Swaps in an antibody Fv against the mouse prothrombin kringle domain

The target is a kringle domain of mouse prothrombin: CLTERGRLYQGNLAVTTLGSPCLPWNSLPAKTLSKYQDFDPEVKLVENFCRNPDWDEEGAWCYVAGQPGDFEYCNLNY

The starting Fv, with its heavy (H:) and light (L:) chains each numbered sequentially, is: VH: QVQLQESGPGLVKPSETLSLTCTVSGFPIEYGYWHWVRQAPGKGLEWLGVIRYSGKTEYNTPFTSRLTISVDTSKNQFSLKLSSVTAADTAVYYCARGDISRRFHWGQGTLVTVSS VL: EIVLTQSPDFQSVTPKEKVTITCRASQSVDRDLHWYQQKPDQSPKLLIKHAKNLQSGIPSRFSGSGSGTDFTLTINSLEAEDAATYYCQQTDIIPPTFGQGTKLEIK

Folding the sequences together gives this model.
């Protein structure tokens, strides 16, 4: 169990609990990329893997296809 | 599980400086953005400013000449000073933590009354 | 600065009815629009984040929709405890700004 709400997660899960594929962190529009300055710099945003860079209390997440800014949570407790 | 608690005097005289402290528990102040918001009686919410752990600040335009927000990482606290207050500064003052959506995790709020 | 305009300012509603509150932004805020509930003498409580994502612990009768400039908060079957003031907030552009509020009362 990830007691830090997925904050320390560095694995390769790239699908959300709803089954959506995660989008690559570096593929997003410039406006979304600009929000990364607000993230914990110790959380490395690698490829399209689920991460918790803003210490969300509901756990790790990723951006998904849809409207700009759409995101979904990932289930790290297998 | 993040908890924020405002503290400071509830009464401040006109022309003096309003000073408040927010104590943060359950979350290290090094990871986040720390906001002050106020709400005058019967009015809406008004964002005052934000500080990052590094000390970098941004203030809402009407407050840039009067407002100072500071952080003390050793105490896990951040603070507000608003100078030259008038009755218009009477409000409930909230501290808050921001996240990716910059949605707020709010403190309990503390009423500050500006009165002679 | 982005101005958020809520409608209505005030609504008196019968329990079990559907309530719709709107928030209109003066320019696009994408999905960075959030809804809060505030009861007297309490801090604002987050209901909906990123326009549509229900905050953990919030009853499913609350929902949100919209993107860009037009957003809606819906309460599908109003309960007596839902009497409160509701605010939208955008966080797309600093300064973050709030709507003027919508007060719901129970008939």
């Amino acid at each position: 169990c990830l007691t830090e709400r997925g904050r320390l997660y560095q694995g390769n899960l790239a699908v959300t609990t709803l089954g959506s594929p995660c989008l690559p962190w570096n593929s997003l529009p410039a406006k979304t990329l600009s929000k990364y300055q607000d993230f914990d710099p110790e959380v490395k945003l690698v490829e399209n893997f689920c991460r918790n860079p803003d210490w969300d209390e509901e756990g790790a997440w990723c951006y998904v296809a849809g409207q700009p800014g759409d995101f979904e949570y990932c289930n790290l407790n297998y | 599980q993040v908890q924020l608690q405002e503290s400071g005097p509830g009464l401040v005289k006109p022309s003096e400086t309003l000073s408040l402290t927010c104590t943060v528990s359950g979350f290290p102040i090094e990871y986040g953005y720390w906001h002050w918001v106020r709400q005058a009686p019967g009015k809406g919410l008004e964002w005052l400013g934000v500080i990052r752990y590094s000390g970098k600040t941004e203030y809402n335009t009407p407050f840039t000449s009067r407002l100072t927000i500071s952080v003390d990482t050793s105490k896990n606290q951040f603070s507000l000073k608003l100078s030259s207050v008038t009755a218009a500064d009477t409000a409930v003052y909230y501290c808050a933590r921001g996240d990716i959506s910059r949605r707020f995790h709010w403190g309990q709020g503390t009423l500050v009354t500006v009165s002679s | 600065e982005i101005v958020l305009t809520q409608s209505p300012d005030f609504q008196s509603v019968t329990p079990k009815e559907k309530v719709t509150i709107t928030c209109r932004a003066s320019q696009s805020v994408d999905r960075d629009l959030h809804w809060y509930q505030q009861k007297p003498d309490q801090s604002p409580k987050l209901l909906i984040k990123h326009a549509k994502n229900l905050q953990s612990g919030i009853p499913s009768r609350f929902s949100g929709s919209g993107s860009g400039t037009d957003f809606t908060l819906t309460i599908n079957s109003l309960e007596a405890e839902d009497a409160a003031t509701y605010y939208c907030q955008q966080t797309d552009i600093i300064p973050p700004t709030f709507g003027q509020g919508t007060k719901l009362e129970i008939k």

Every structure and binding outcome here is a computed prediction, and none comes from an experiment.

What does L:D30W do in CDR-L1? Predicted affinity stays about the same, and the starting design remains the parent, the best so far and the base for the next swap. The aspartate forms a salt bridge with K31 and rests against P68 (residues without a prefix are the target's). Tryptophan gives up the bridge but touches both residues and adds P29, so extra packing may offset the lost charge pair.

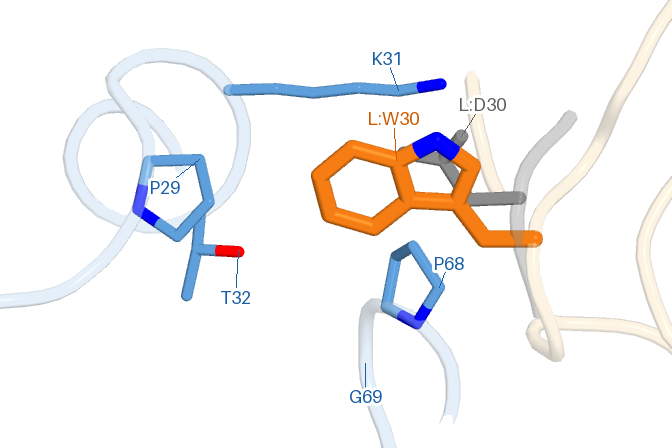
L:D30W near target P29, K31 and P68, with the old side chain gray, the new one orange and target residues blue. Here and below, any dashes link polar atoms that lie close in one sampled model; the text follows the consensus of the predictions, so the two can differ.

How does H:R102I fare in CDR-H3? It is predicted to be harmful, and the parent stays. The arginine has no steady partner on the target, and the isoleucine design cannot be placed with confidence, so contacts do not explain the loss.

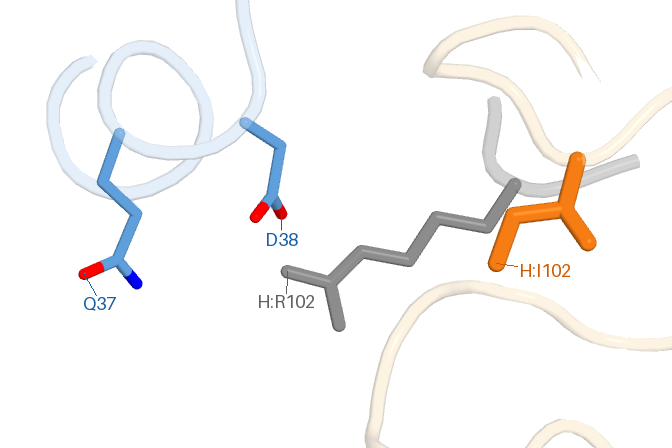
H:R102I, shown with target Q37 and D38.

What follows from L:H50S in CDR-L2? Predicted binding hardly changes, and the swap is not kept. Serine touches F71 as histidine does, which suggests that this contact does not require a ring.

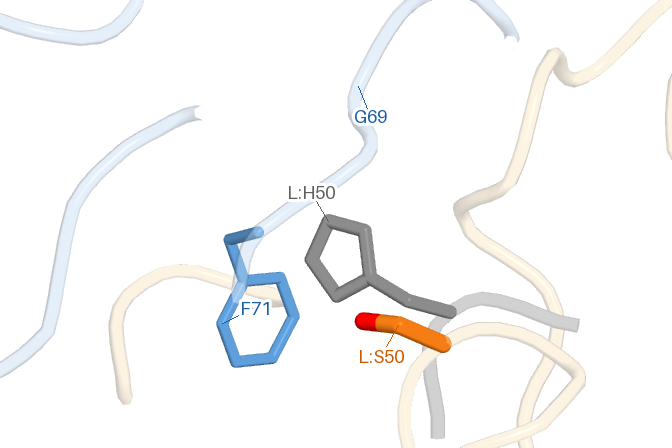
L:H50S beside target G69 and F71.

What about H:R102K, back in CDR-H3? It brings a slight predicted gain, and this design becomes the parent. Where arginine has no settled contact, lysine forms salt bridges with D54 and D56 and lies against F71, while neighboring H:S101 gains a hydrogen bond to K35. A compact amine on a flexible stalk plausibly suits this acidic and aromatic site better than arginine's broad tip or an uncharged isoleucine.

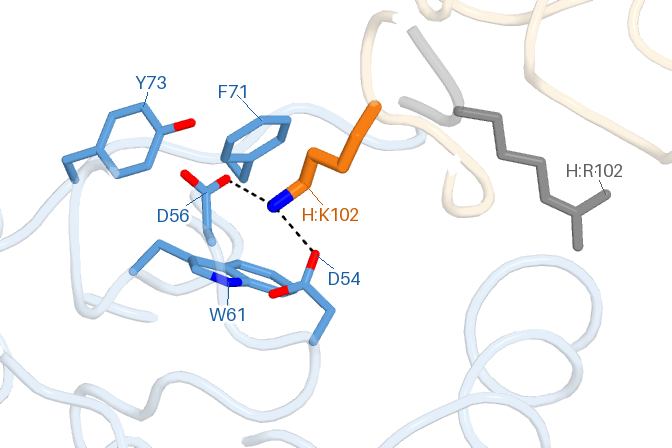
H:R102K among target D54, D56, W61, F71 and Y73, with the old binder laid onto the new pose.

What does L:K49G do in the framework? It is predicted to be harmless but offers no advantage, so the parent stands. Glycine loses the lysine's salt bridge with E58 and makes no replacement, suggesting that the bridge contributes little.

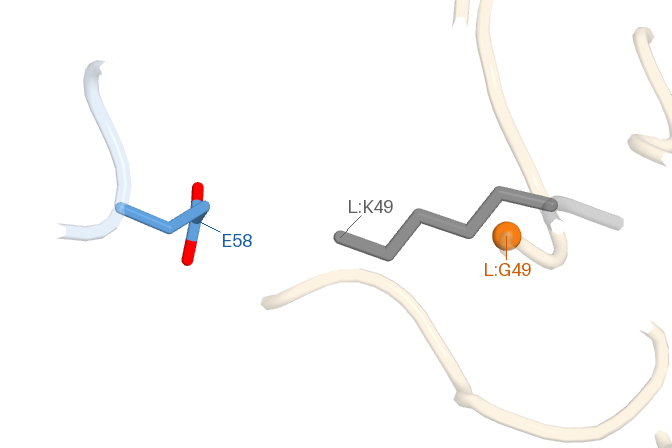
L:K49G, shown with target E58.

How does H:D99P + L:D30E, spanning CDR-H3 and CDR-L1, compare? Predicted affinity is higher, and both swaps are carried forward. Proline packs against D54, where aspartate puts two negative charges close together. The longer glutamate keeps the K31 bridge and P68 contact and adds a bridge to K35. The pose also shifts, with H:Y33 and H:Y53 gaining hydrogen bonds to the backbones of D38 and F39, respectively. Relief of repulsion and added charge pairing are both plausible causes, and this design cannot separate them.

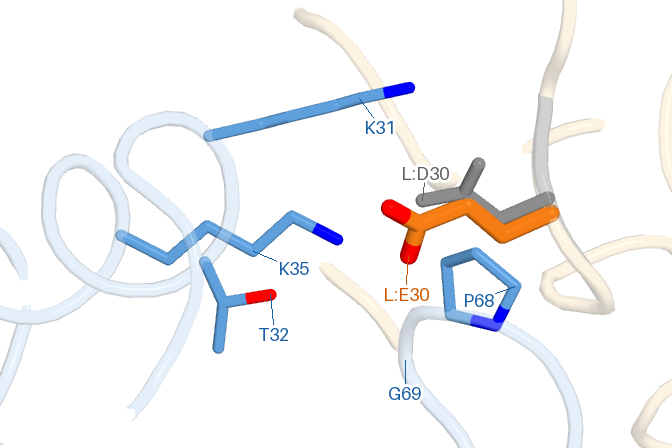
L:D30E near target K31, K35 and P68.

What happens with L:E30F in this parent? The result is a predicted loss, so glutamate stays. Phenylalanine still touches K31 and P68 but cannot form salt bridges with K31 and K35. A nonpolar ring may sit poorly by these lysines in the shifted pose, although tryptophan's tolerance in the starting design argues against a general rule.

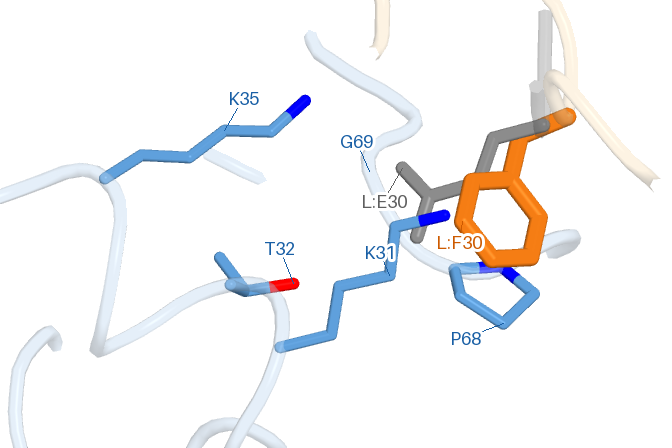
L:E30F near target K31, K35 and P68.

What comes of H:R52Y + L:H50F, in the second CDR of each chain? Predicted affinity is lower, and neither swap is kept. Tyrosine replaces the arginine's salt bridge to D38 with a hydrogen bond, while phenylalanine preserves the contact with F71. Nearby, H:K56 picks up a bridge to D38, but acidic H:E58 also comes close to it, and H:Y53 loses its bond to the F39 backbone. Disruption around D38 is a reasonable explanation, though either swap could be responsible.

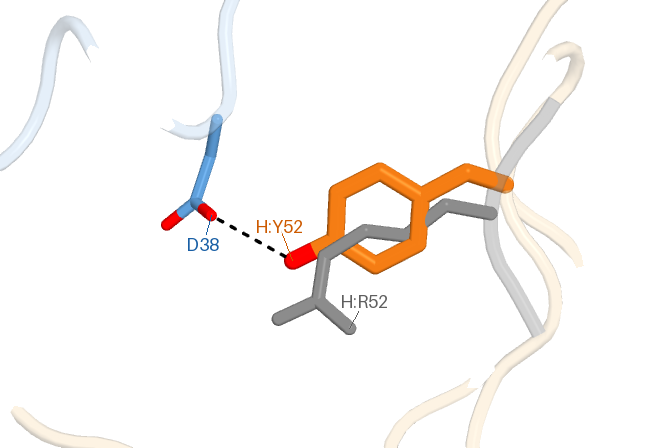
H:R52Y beside target D38.

Where does L:E30Q leave the design? It is about level with the parent in predicted affinity, and glutamate is retained. Glutamine contacts K31 and P68 without either salt bridge. The charge therefore seems dispensable when a similarly shaped polar residue takes its place, and lost bridges alone probably do not explain the phenylalanine result.

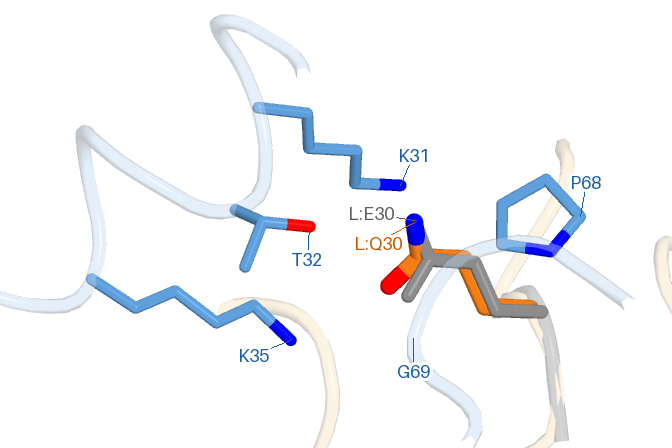
L:E30Q near target K31, K35 and P68.

What is the effect of H:I100Y in CDR-H3? The swap is predicted to be harmful and is dropped. Isoleucine lies against D38 in this parent, whereas tyrosine lies against K35. H:Y33 and H:Y53 lose their hydrogen bonds to the D38 and F39 backbones, so the larger ring may be displacing the neighboring loops from their partners.

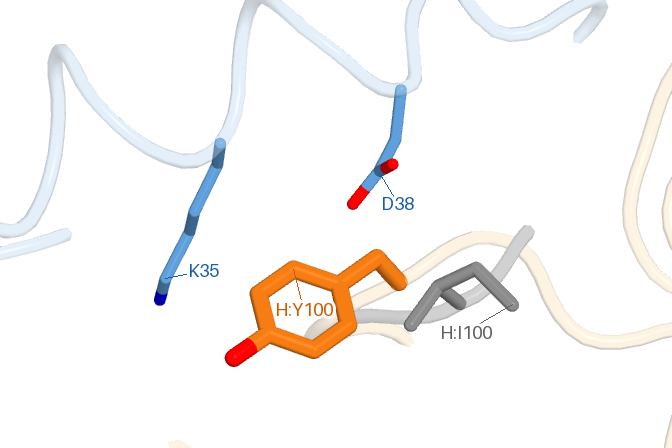
H:I100Y, shown with target K35 and D38.

How does H:Y53R play out in CDR-H2? It gives a predicted gain and enters the parent. Arginine keeps the tyrosine's packing along F39, D40 and P41 and its bond to the F39 backbone, though not the bond to D40. Elsewhere, H:R97 gains a hydrogen bond to the D54 backbone and a contact with W55. No new salt bridge appears, so the benefit may come from general attraction to this acidic surface or from better seating of CDR-H3.

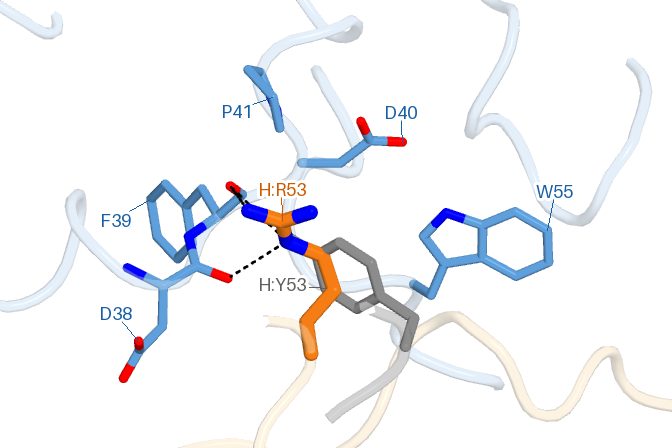
H:Y53R alongside target F39, D40 and P41.

What does H:S101R change in CDR-H3? Predicted binding is much the same, so serine stays. Arginine trades the hydrogen bond to K35 for packing against that lysine and a bond to the G69 backbone. It also brings two positive charges together, which may cancel any benefit.

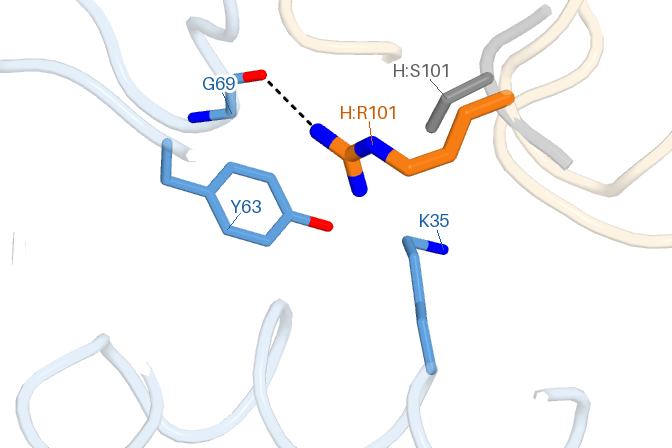
H:S101R among target K35, Y63 and G69.

And the framework swap L:K49N? It makes no appreciable difference to predicted affinity and is set aside. Asparagine, like glycine, loses the bridge to E58 and finds no lasting partner. Two different replacements now suggest that this charge pair is optional.

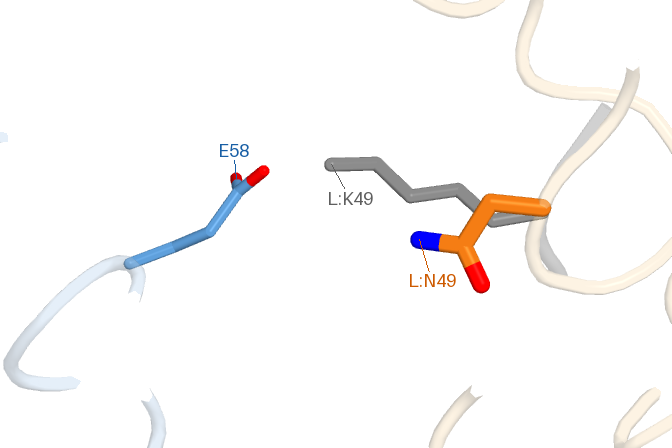
L:K49N, shown with target E58.

What results from H:R103A in CDR-H3? The prediction is neutral, and the parent is unchanged. Arginine only grazes E58 and alanine makes no steady contact, so there appears to be little to lose here, even next door to the well-engaged H:K102.

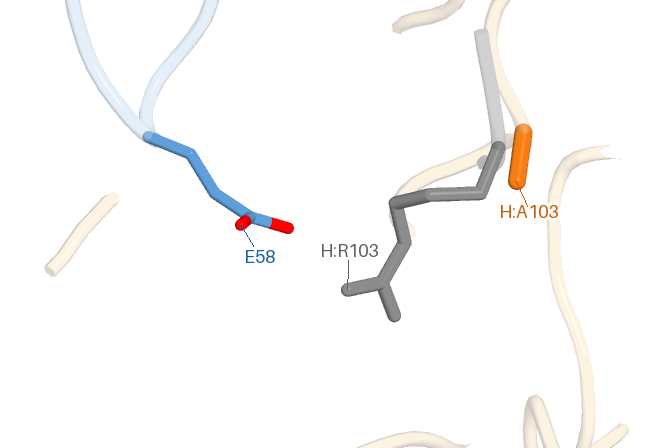
H:R103A, shown with target E58.

How does L:R31K compare in CDR-L1? It is predicted to be harmless, with no gain to carry forward. Lysine reproduces both the contact with Q67 and the salt bridge to D70, so either long, positive side chain seems to serve.

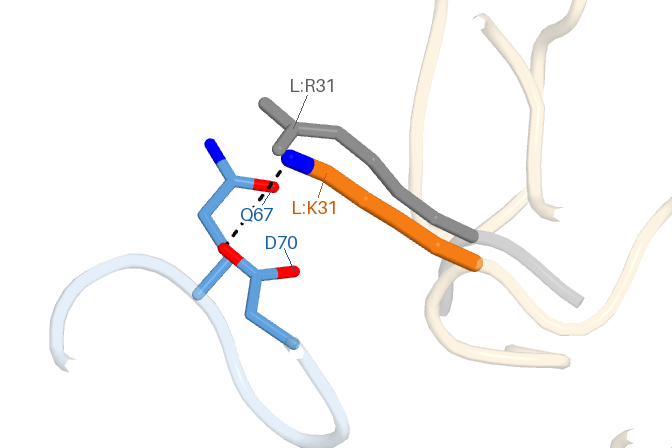
L:R31K beside target Q67 and D70.

What happens to CDR-H2 with H:R52L + H:R53F? Predicted affinity falls, and both arginines stay. Leucine still touches D38, and phenylalanine still covers F39, D40 and P41, but their positions lose the D38 salt bridge and the F39 backbone bond. H:R97 also loses its bond to the D54 backbone, and a new bridge from H:K56 to D38 apparently does not compensate. Packing alone seems insufficient on this acidic stretch, although each swap's share is unknown.

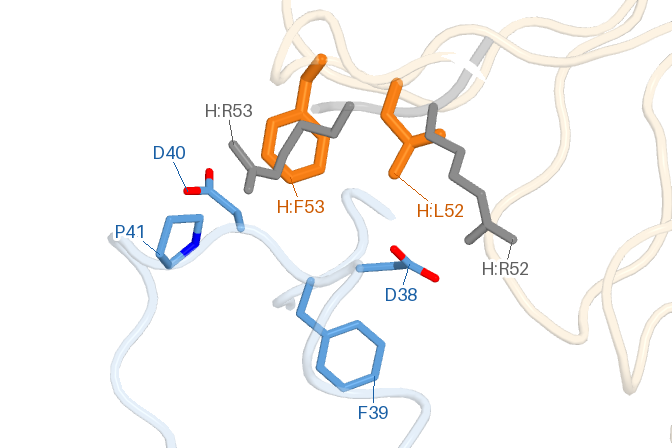
H:R52L + H:R53F along target D38, F39, D40 and P41.

What does H:H105K bring at the end of CDR-H3? Predicted affinity barely moves, and histidine is retained. Lysine turns a packing contact with E57 into a salt bridge, while L:E30 loses its bridge to K31. The changes may balance, or the new pair may be worth little in competition with water.

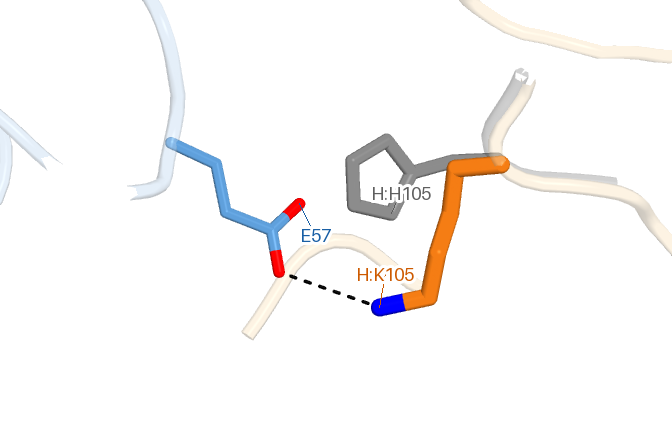
H:H105K beside target E57.

How does H:P99V fare in CDR-H3? It produces a predicted loss, so proline stays. Both residues pack against D54, and that contact does not explain the difference. Elsewhere, H:F27 loses contact with W55, H:Y33 with D38 and H:V2 with E57. Since valine is also uncharged, proline may offer more than the absence of an acid, perhaps by holding the loop in a suitable shape.

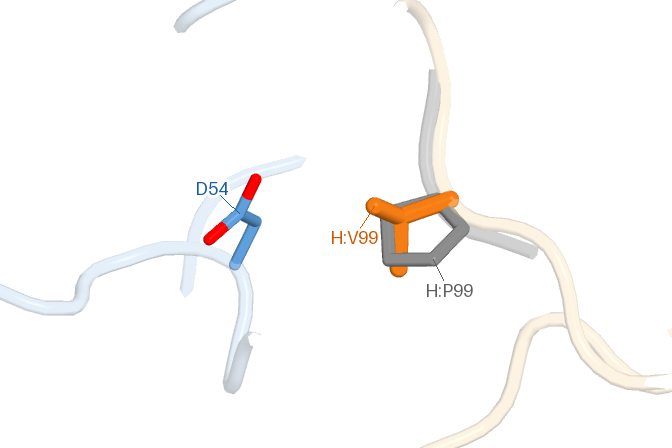
H:P99V beside target D54.

The best design overall is H:Y53R + H:D99P + H:R102K + L:D30E. Its predicted binding is far better than that of the starting design, and its interface is modelled with moderate confidence. Its sequence is: VH: QVQLQESGPGLVKPSETLSLTCTVSGFPIEYGYWHWVRQAPGKGLEWLGVIRRSGKTEYNTPFTSRLTISVDTSKNQFSLKLSSVTAADTAVYYCARGPISKRFHWGQGTLVTVSS VL: EIVLTQSPDFQSVTPKEKVTITCRASQSVERDLHWYQQKPDQSPKLLIKHAKNLQSGIPSRFSGSGSGTDFTLTINSLEAEDAATYYCQQTDIIPPTFGQGTKLEIK

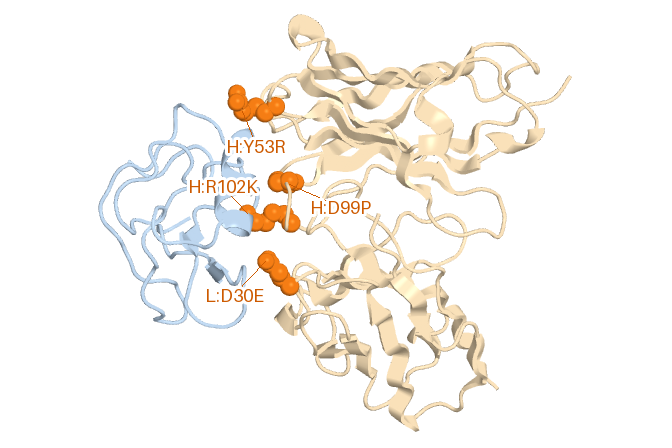
The whole final complex, with the target pale blue, the binder pale orange and side chains that differ from the start as orange spheres.

Against this target, the predictions favor well-placed positive side chains facing two acidic patches. At H:102 they slightly prefer lysine, which reaches D54, D56 and F71, over arginine. At H:52 and H:53 they favor arginines along D38 to P41, although the evidence for H:52 comes only from paired swaps. Proline is favored at H:99 beside D54, and isoleucine over tyrosine at H:100. H:F27, H:Y31, H:Y33 and H:R97 supply further modelled contacts around D38, D54 and W55, but alternatives there are untested.

On the light chain, acidic L:E30, L:D32 and L:D92 face K31 and K35, with glutamine doing about as well at L:30, and either arginine or lysine at L:31 pairs with D70. Positions L:49, L:50, H:101, H:103 and H:105 tolerate the single swaps tried, and salt bridges to E57 or E58 bring little predicted benefit. The predictions disfavor isoleucine at H:102, valine at H:99, tyrosine at H:100, phenylalanine in place of L:E30, and replacing both CDR-H2 arginines with nonpolar residues.